The starting design was a 73-residue minibinder that laid two helices against its target, a SKP1-like protein from Cucurbitaceae.

Target sequence: MRIVNLRSSENEIFKVSEEVAKQSVVVRIFLEEDDSNNDEITIPLPNISGRLLGMVIEWIVMHVEEKLAEEALHAWKTKFLEDLDLDLLFELIMAANYLEVTDLFHATCQCVADKISGKSPEEIRKIFNITNDFTPEEEAEIRRQNAWVFEPSGSGSGSTSGSK

Starting design: MSEEEEEEIERELYYYSYFVRQFARKIRKLSSGDGDDDDEEYYEKLLILIIAIIYLLKEIIKEIVELRRRRRR

The two are predicted to dock like this:
Amino acid sequence: MRIVNLRSSENEIFKVSEEVAKQSVVVRIFLEEDDSNNDEITIPLPNISGRLLGMVIEWIVMHVEEKLAEEALHAWKTKFLEDLDLDLLFELIMAANYLEVTDLFHATCQCVADKISGKSPEEIRKIFNITNDFTPEEEAEIRRQNAWVFEPSGSGSGSTSGSK
Amino acid sequence: MSEEEEEEIERELYYYSYFVRQFARKIRKLSSGDGDDDDEEYYEKLLILIIAIIYLLKEIIKEIVELRRRRRR
């Protein structure tokens, strides 16, 4: 089996098995296009920090090389993501997307989705540190177009109740 | 299957529409060349938020389909 050296943006080398490396679609395509007969290959990943690359590899290794029961693996994955602060979680999403590690990308995106579920726009803006760039006039327009959101739940008129 | 559940879904869809509109505005700014390099991190946060909203929409669609199946029975 080939040894795959994944090189971070800081030139840190992560040695992994070919089976682990192939979990990244980006890396797999590189390996499939390589026709050298070397037992060891180095793949530069200039857009991924060593910290993030190490985290992606840890995620992959836990599934590929560790023989955990399905429940134990799920618990590990949940804890792995739950312990991340939000900024690091965002960086991990981008790394998973860049490397095309599909299950990590889905799991991290779902983790963000869970954090915003049921929250108001103001709460979400605070979580993401996003400014509201709508003018008061635009805000009023959006609210008028969606006035039904703010009506009491007991109004059971037909769906075609016109605005007056 | 309750009216309360449907109203909560509609409220969430309204809330997510704010960010879809905000995202569309930022894309227009970036494609016109008016954005600067400092806005790239802000754009990435908005993109991640939109992707997360897509994941929530998938969940909502599954709930709507299941509710319609129950009403046919």

The binder's first helix ran from the target's Trp148 and Phe150 toward its loop around Phe134, passing target Pro121 on the way. The second helix set Ile48, Leu49, Ile51, Ala52, Tyr55 and Leu56 against a largely hydrophobic target surface that included Phe90, Cys109, Ile116 and Phe128.

All structures and effects described here were computed, and none was confirmed by experiment. Each candidate was made from, and compared with, the best design up to that point, termed the baseline. Edited positions always belong to the binder.

The first candidate was Leu13Ile/Gln22Asn/Glu44Lys. Gln22 had hydrogen-bonded to the target's Thr131 backbone and rested against Asp133 and Phe134, while Leu13 and Glu44 had no consistent partner. Against the baseline, the variant was predicted to bind more weakly. It could not be placed reliably on the target. The shorter asparagine may have fallen short of the loop, although the edits were not separated here.

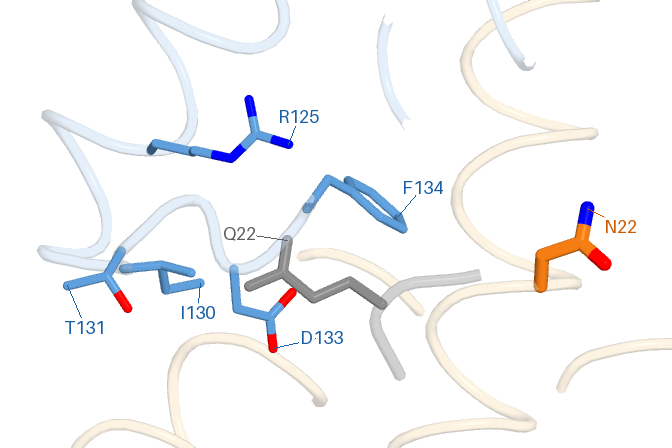
Gln22Asn overlaid on the baseline pose near target Thr131, Asp133 and Phe134, with the old side chain gray, the new one orange and target residues blue. Only one of the repeated predictions is pictured each time, with dashes for its possible hydrogen bonds; the text counts only contacts that most of the models share.

Glu10Arg/Tyr18Val/Glu44Lys came next. Glu10 had touched target Trp148, Tyr18 had lain against target Phe134 and Ile142 while hydrogen-bonding to Glu139, and Glu44 had lacked a partner. The variant showed far better predicted binding and became the baseline. Arg10 stayed on Trp148, Val18 met target Pro121, and Lys44 reached target Met94. The binder's Tyr16 also gained a hydrogen bond to the target's Gly118 backbone. A smaller residue at position 18 may have let the helix settle, or the added positive charge may have suited an acidic target, but no single edit could be credited.

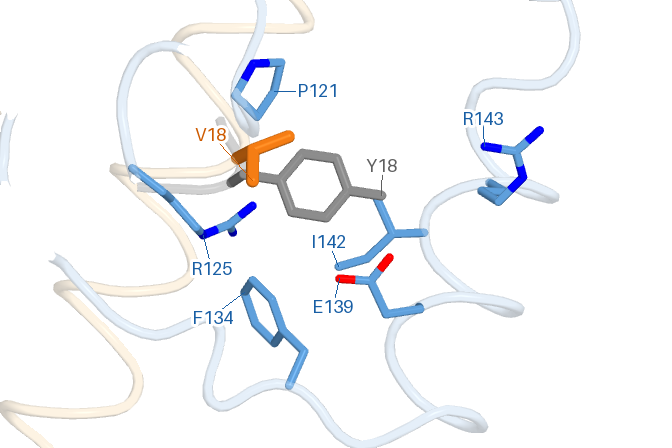
Tyr18Val among target Pro121, Phe134, Glu139 and Ile142.

Tyr43Arg replaced a second-helix residue with no persistent target contact. Its modelled association was strongly disfavored relative to the baseline. The arginine found no partner either, but Tyr16 lost its bond to target Gly118, and Gln22 traded target Thr131 for Asn132 and Asp133. The effect was presumably indirect, since contacts at the edited site did not explain it.

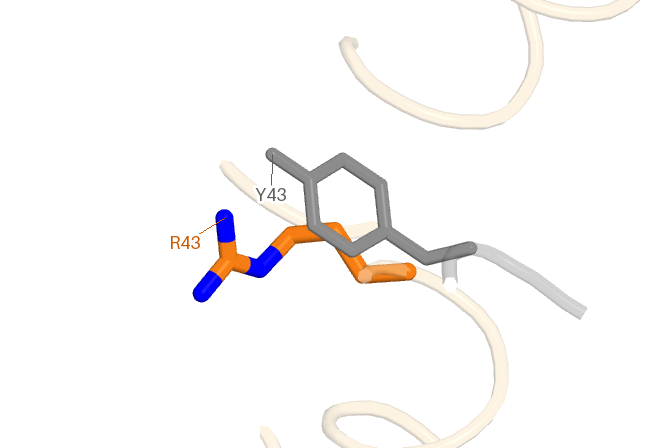
Tyr43Arg, with no target residue near enough to be drawn.

Arg21Glu reversed the charge of a first-helix residue that had leaned on target Ile142. This binder was expected to bind about as avidly as the baseline, and the edit was not retained. Glu21 lay against target Phe134, while the binder's Arg25 lost its salt bridge to target Asp133. A positive charge at position 21 thus appeared dispensable.

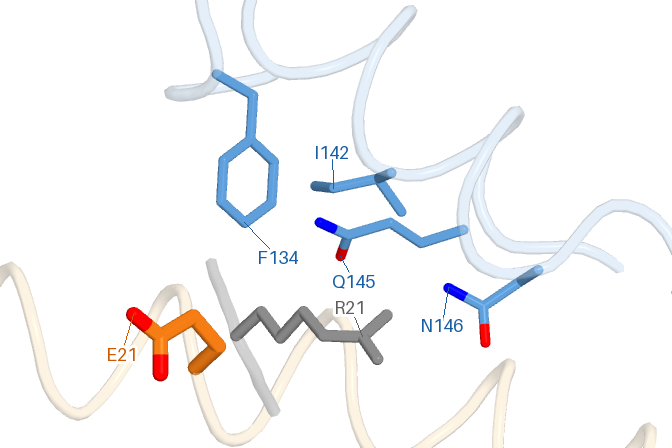
Arg21Glu beside target Phe134, Ile142 and Gln145.

Tyr14Phe/Arg21Glu/Glu59Met combined that reversal with an edit on each helix. Tyr14 had nestled among target Ile142, Asn146, Trp148, Val149 and Phe150, whereas Glu59 had only grazed target Gln110. According to the model, the combination likely diminished binding greatly. No dependable arrangement emerged. Because Arg21Glu alone had been neutral, suspicion fell on the lost tyrosine hydroxyl or the methionine.

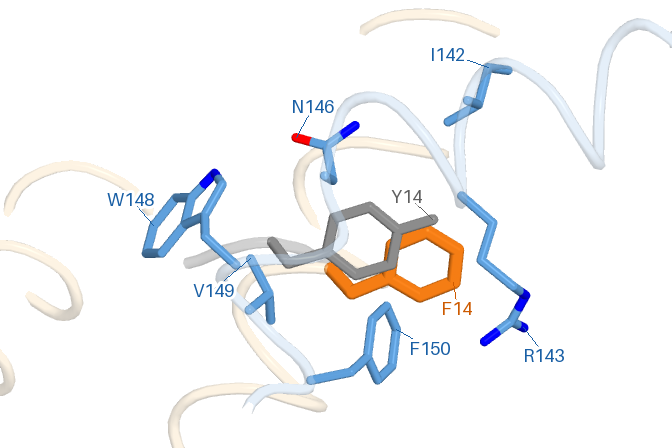
Tyr14Phe among target Ile142, Asn146, Trp148 and Phe150.

Glu59Met was then examined alone, altering only that marginal contact with target Gln110. Set against the baseline, it was predicted to bind far more weakly, and its position on the target was uncertain. So slight a contact did not explain the loss. This edit could have accounted for the preceding result, which left the value of the Tyr14 hydroxyl unresolved.

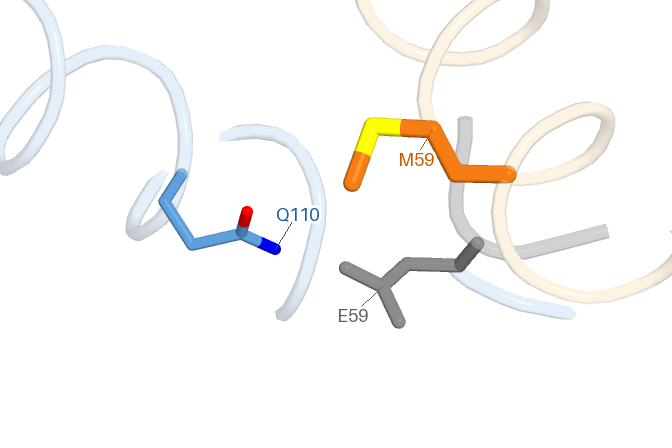
Glu59Met overlaid on the baseline pose beside target Gln110.

Tyr15Lys/Tyr16His/Gln22Trp altered the middle of the first helix. Tyr15 had covered target Lys119, Ser120 and Pro121, and Tyr16 had bonded to the Gly118 backbone. Gln22 had hydrogen-bonded to target Arg125 and Thr131 while touching Phe134. The variant showed much poorer predicted binding, without a well-defined complex. Tryptophan may have been too bulky for the glutamine's polar niche, though losing either tyrosine could also have mattered.

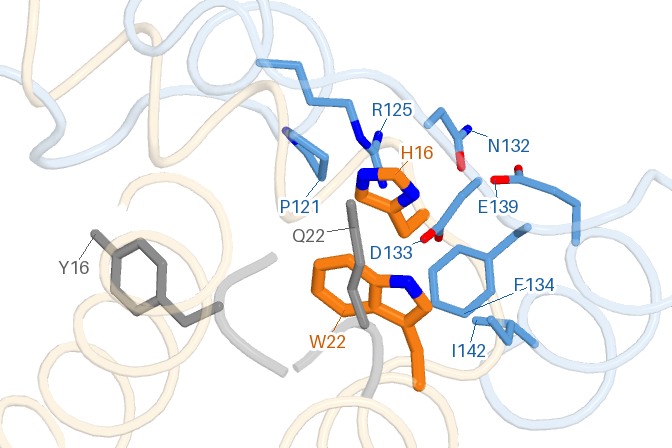
Gln22Trp and Tyr16His overlaid on the baseline pose near target Pro121, Arg125 and Phe134.

In Tyr14Pro/Leu49Ile/Arg71Val, the tyrosine had occupied the target patch around Trp148, the leucine had contacted target Ile124 and Phe128, and the arginine had made no lasting contact. Computed association was heavily disfavored relative to the baseline, and no trustworthy placement was found. Proline removes the ring and disrupts helical hydrogen bonding, which made it a plausible but unproven cause.

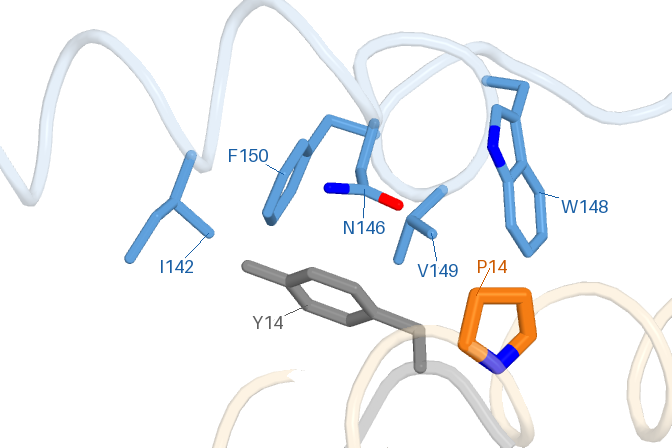
Tyr14Pro overlaid on the baseline pose near target Trp148, Val149 and Phe150.

Tyr14Ser changed only the ring lying against target Trp148, Val149 and Phe150. The resulting binder was expected to bind far less avidly than the baseline, and its binding mode was unresolved. A small polar side chain probably could not cover this mostly hydrophobic patch.

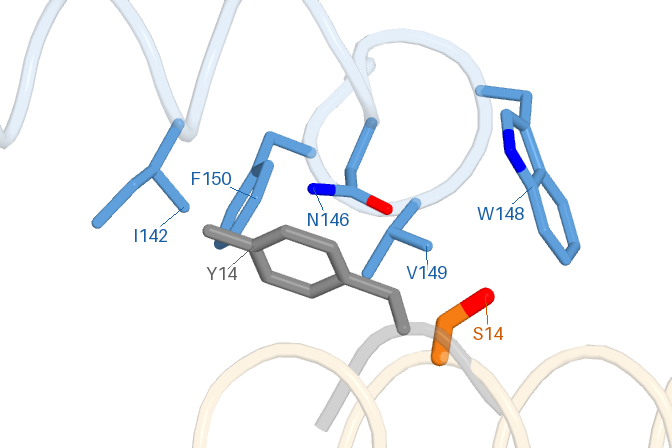
Tyr14Ser facing target Ile142, Trp148, Val149 and Phe150.

Arg21Leu put a hydrophobic residue where arginine had met target Ile142. The model indicated that this likely reduced binding sharply, and it offered no reliable geometry. Since glutamate had been tolerated, the position seemed to prefer a flexible, charged side chain of either sign, perhaps because it remained partly exposed to water.

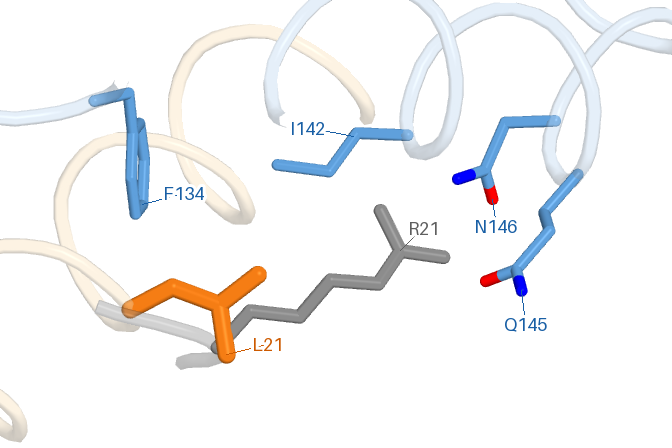
Arg21Leu beside target Phe134, Ile142 and Gln145.

Tyr55Ala truncated a second-helix residue that had hydrogen-bonded to target His106 and lain across His106, Cys109 and Gln110. Compared with the baseline, the variant bound far more weakly in the prediction. It had no convincing placement, probably because a methyl group could replace neither the ring's surface nor its hydrogen bond.

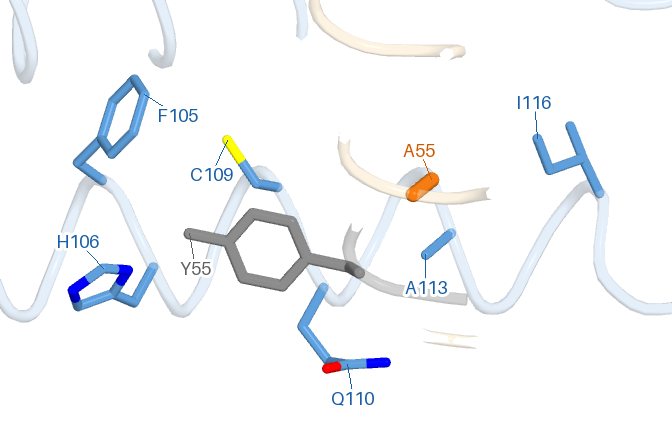
Tyr55Ala overlaid on the baseline pose near target His106, Cys109 and Gln110.

Leu56Ile exchanged the leucine against target Ala113, Ile116 and Ser117 for its isomer. The variant showed much poorer computed binding. Ile56 kept the same partners, but in the first helix Val18 lost target Pro121 and Arg25 lost target Glu138. Branching nearer the backbone may have shifted the binder's seating, although the local contacts revealed no defect.

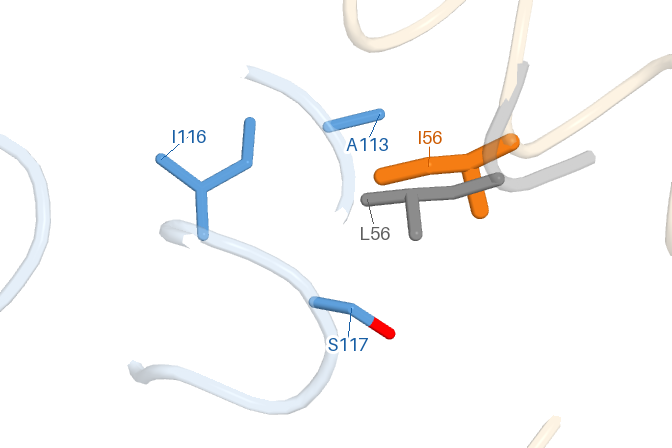
Leu56Ile against target Ala113, Ile116 and Ser117.

Leu56Glu introduced a charge at the same site beside target Ala113 and Ile116. For this binder, predicted association was strongly disfavored relative to the baseline. Glu56 left the leucine's partners and merely brushed target His106 and Gln110, while first-helix contacts rearranged. The cost of burying a carboxylate was a likely reason. Together with the isoleucine result, this suggested a site sensitive to both shape and polarity.

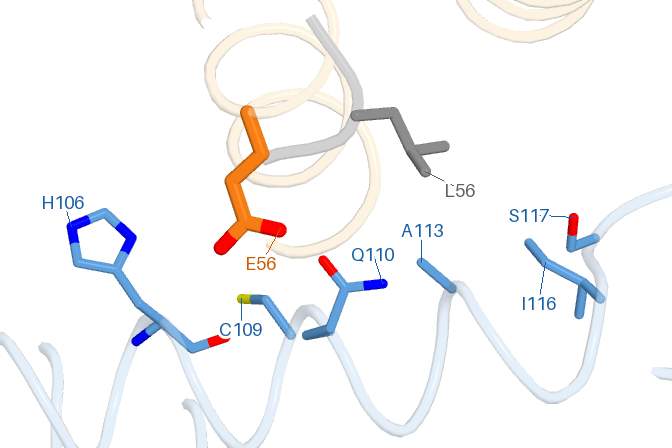
Leu56Glu with target His106, Gln110, Ala113 and Ile116.

Leu49His replaced the second-helix leucine that had rested on target Ile124 and Phe128. This candidate was expected to bind much less avidly than the baseline, and it could not be positioned with confidence. The polar imidazole was presumably a poor match for those nonpolar neighbors.

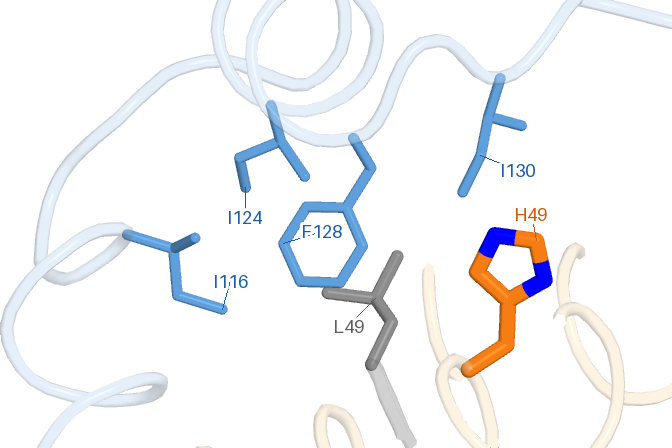
Leu49His overlaid on the baseline pose near target Ile124, Phe128 and Ile130.

Phe19Leu trimmed a first-helix residue that had contacted target Pro121, Ile124 and Arg125. From the model's account, the edit likely enhanced binding, and it was carried into the baseline. Leu19 kept Pro121 and Ile124 but released Arg125. The binder's Lys26 now engaged target Ile130 and the Thr131 backbone, Gln22 switched from Thr131 to Asp133, and Tyr16 lost its bond to target Gly118. The smaller hydrophobe may have allowed a closer fit along the target loop.

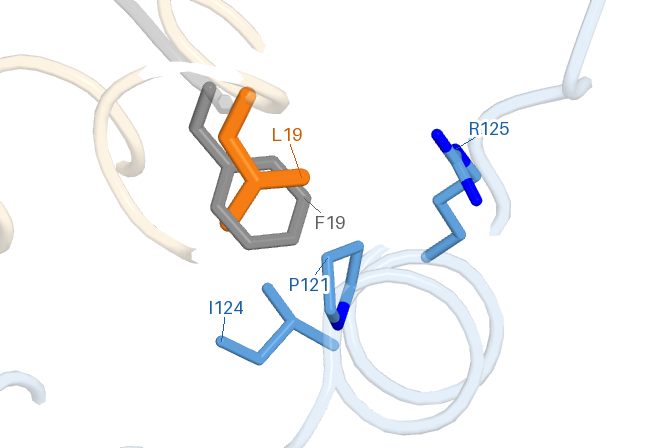
Phe19Leu against target Pro121, Ile124 and Arg125.

Ile9Thr/Gln22Asn/Lys26Glu was built on this new baseline. Ile9 had no regular partner, Gln22 had bonded to target Arg125 and Asp133, and Lys26 had contacted target Ile130 and Thr131 while forming a salt bridge with Asp133. The variant showed far poorer predicted binding and no settled orientation. Glutamate might have repelled Asp133, but its contribution was not isolated.

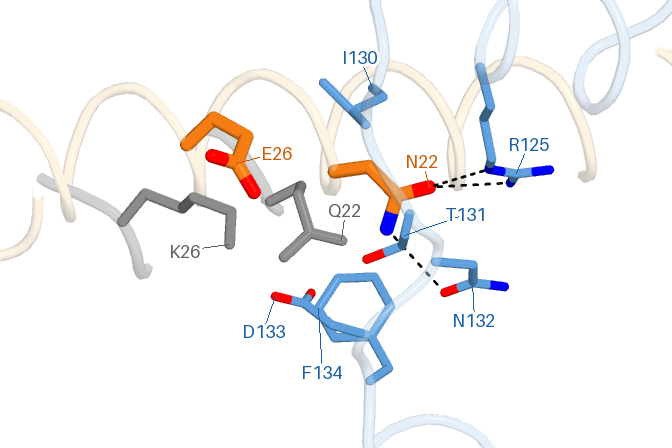
Gln22Asn and Lys26Glu near target Arg125, Thr131 and Asp133.

Gln22Asn/Ala24Glu/Ile61Glu shortened the same loop-binding glutamine and added acids at two positions without sustained target contact. Modelled association was greatly disfavored relative to the baseline, leaving the complex ill defined. The glutamates might have disturbed the binder's own fold, or the asparagine might have sufficed.

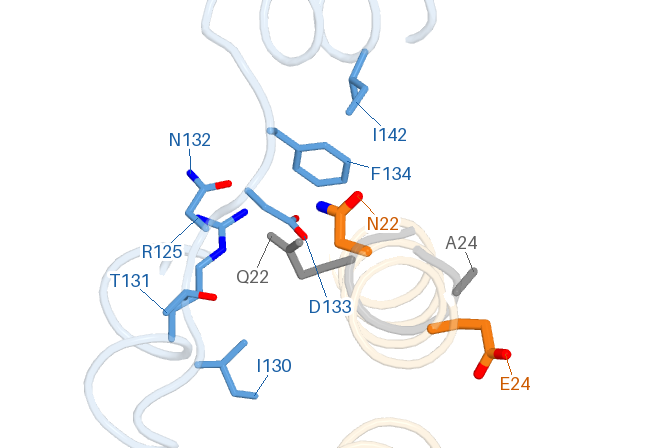
Gln22Asn and Ala24Glu overlaid on the baseline pose near target Arg125, Asp133 and Phe134.

Gln22Asn alone removed one methylene from the side chain that had linked target Arg125 and Asp133 and touched Phe134. This binder was expected to bind far less avidly than the baseline, and no secure placement was obtained. The amide was preserved, so reach or asparagine's lower helix propensity was the probable cause. This edit was enough to account for the losses in the two preceding combinations.

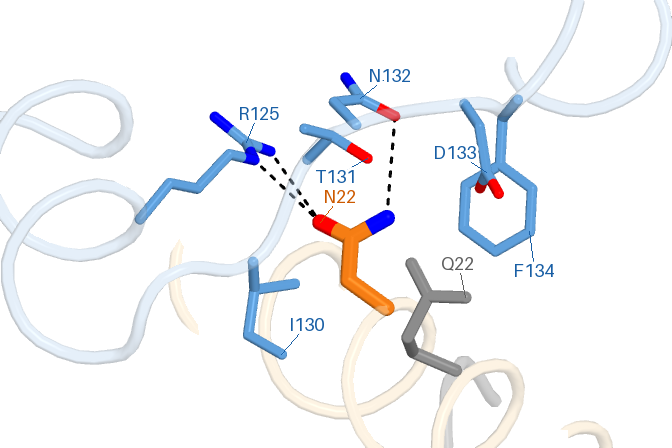
Gln22Asn beside target Arg125, Asp133 and Phe134.

Leu49Phe/Leu56Glu/Glu59Thr altered the second helix. Leu49 had lain against target Phe128 and Ile130, and Leu56 against target Ala113, Ile116 and Ser117, while Glu59 had no stable contact. By the model's estimate, the combination likely diminished binding severely, with no credible bound arrangement. Leu56Glu had already been damaging alone on the previous baseline, so the other two edits could not be judged.

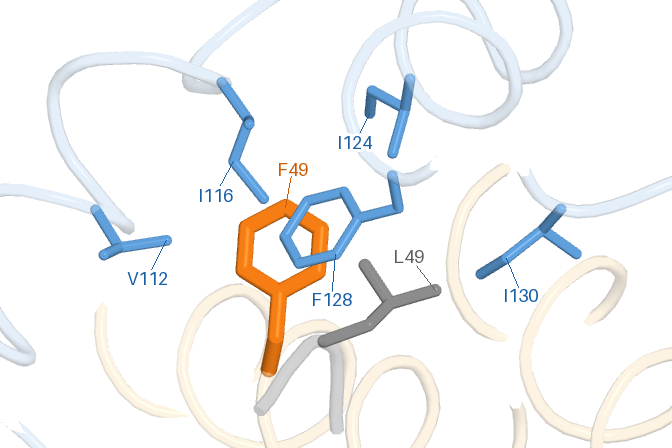
Leu49Phe overlaid on the baseline pose near target Ile124, Phe128 and Ile130.

The best design overall was therefore Glu10Arg/Tyr18Val/Phe19Leu/Glu44Lys. It was predicted to bind far better than the starting design, and its interface was modelled with confidence.

Final design: MSEEEEEEIRRELYYYSVLVRQFARKIRKLSSGDGDDDDEEYYKKLLILIIAIIYLLKEIIKEIVELRRRRRR

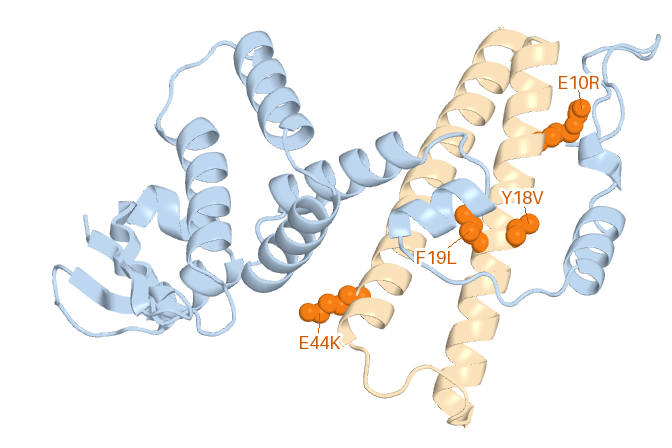
The final complex, with the target pale blue, the binder pale orange and the side chains that differ from the start as orange spheres.

The predictions favored a binder that covered the target's hydrophobic surfaces with closely fitting side chains. On the first helix, this meant tyrosine at position 14 against target Val149 and Phe150, and leucine in preference to phenylalanine at 19 against target Pro121 and Ile124. On the second, it meant leucine at 49 by target Phe128, tyrosine at 55 by target His106, and leucine at 56 by target Ala113 and Ile116. Arg10, Val18 and Lys44 were favored as a group.

Along the target loop from Thr131 to Phe134, the predictions favored long polar side chains. The evidence was firmest for the binder's Gln22, while Arg25, Lys26 and Lys29 supplied modelled salt bridges to target Asp133 or Glu138. Position 21 accepted arginine or glutamate but not leucine.

The predictions argued against shrinking Tyr14 or Tyr55 to small residues, shortening Gln22, placing polar groups at 49 or 56, and even exchanging Leu56 for isoleucine. Tyr43Arg and Glu59Met were also strongly disfavored, so a position with little direct target contact could not be assumed free to change.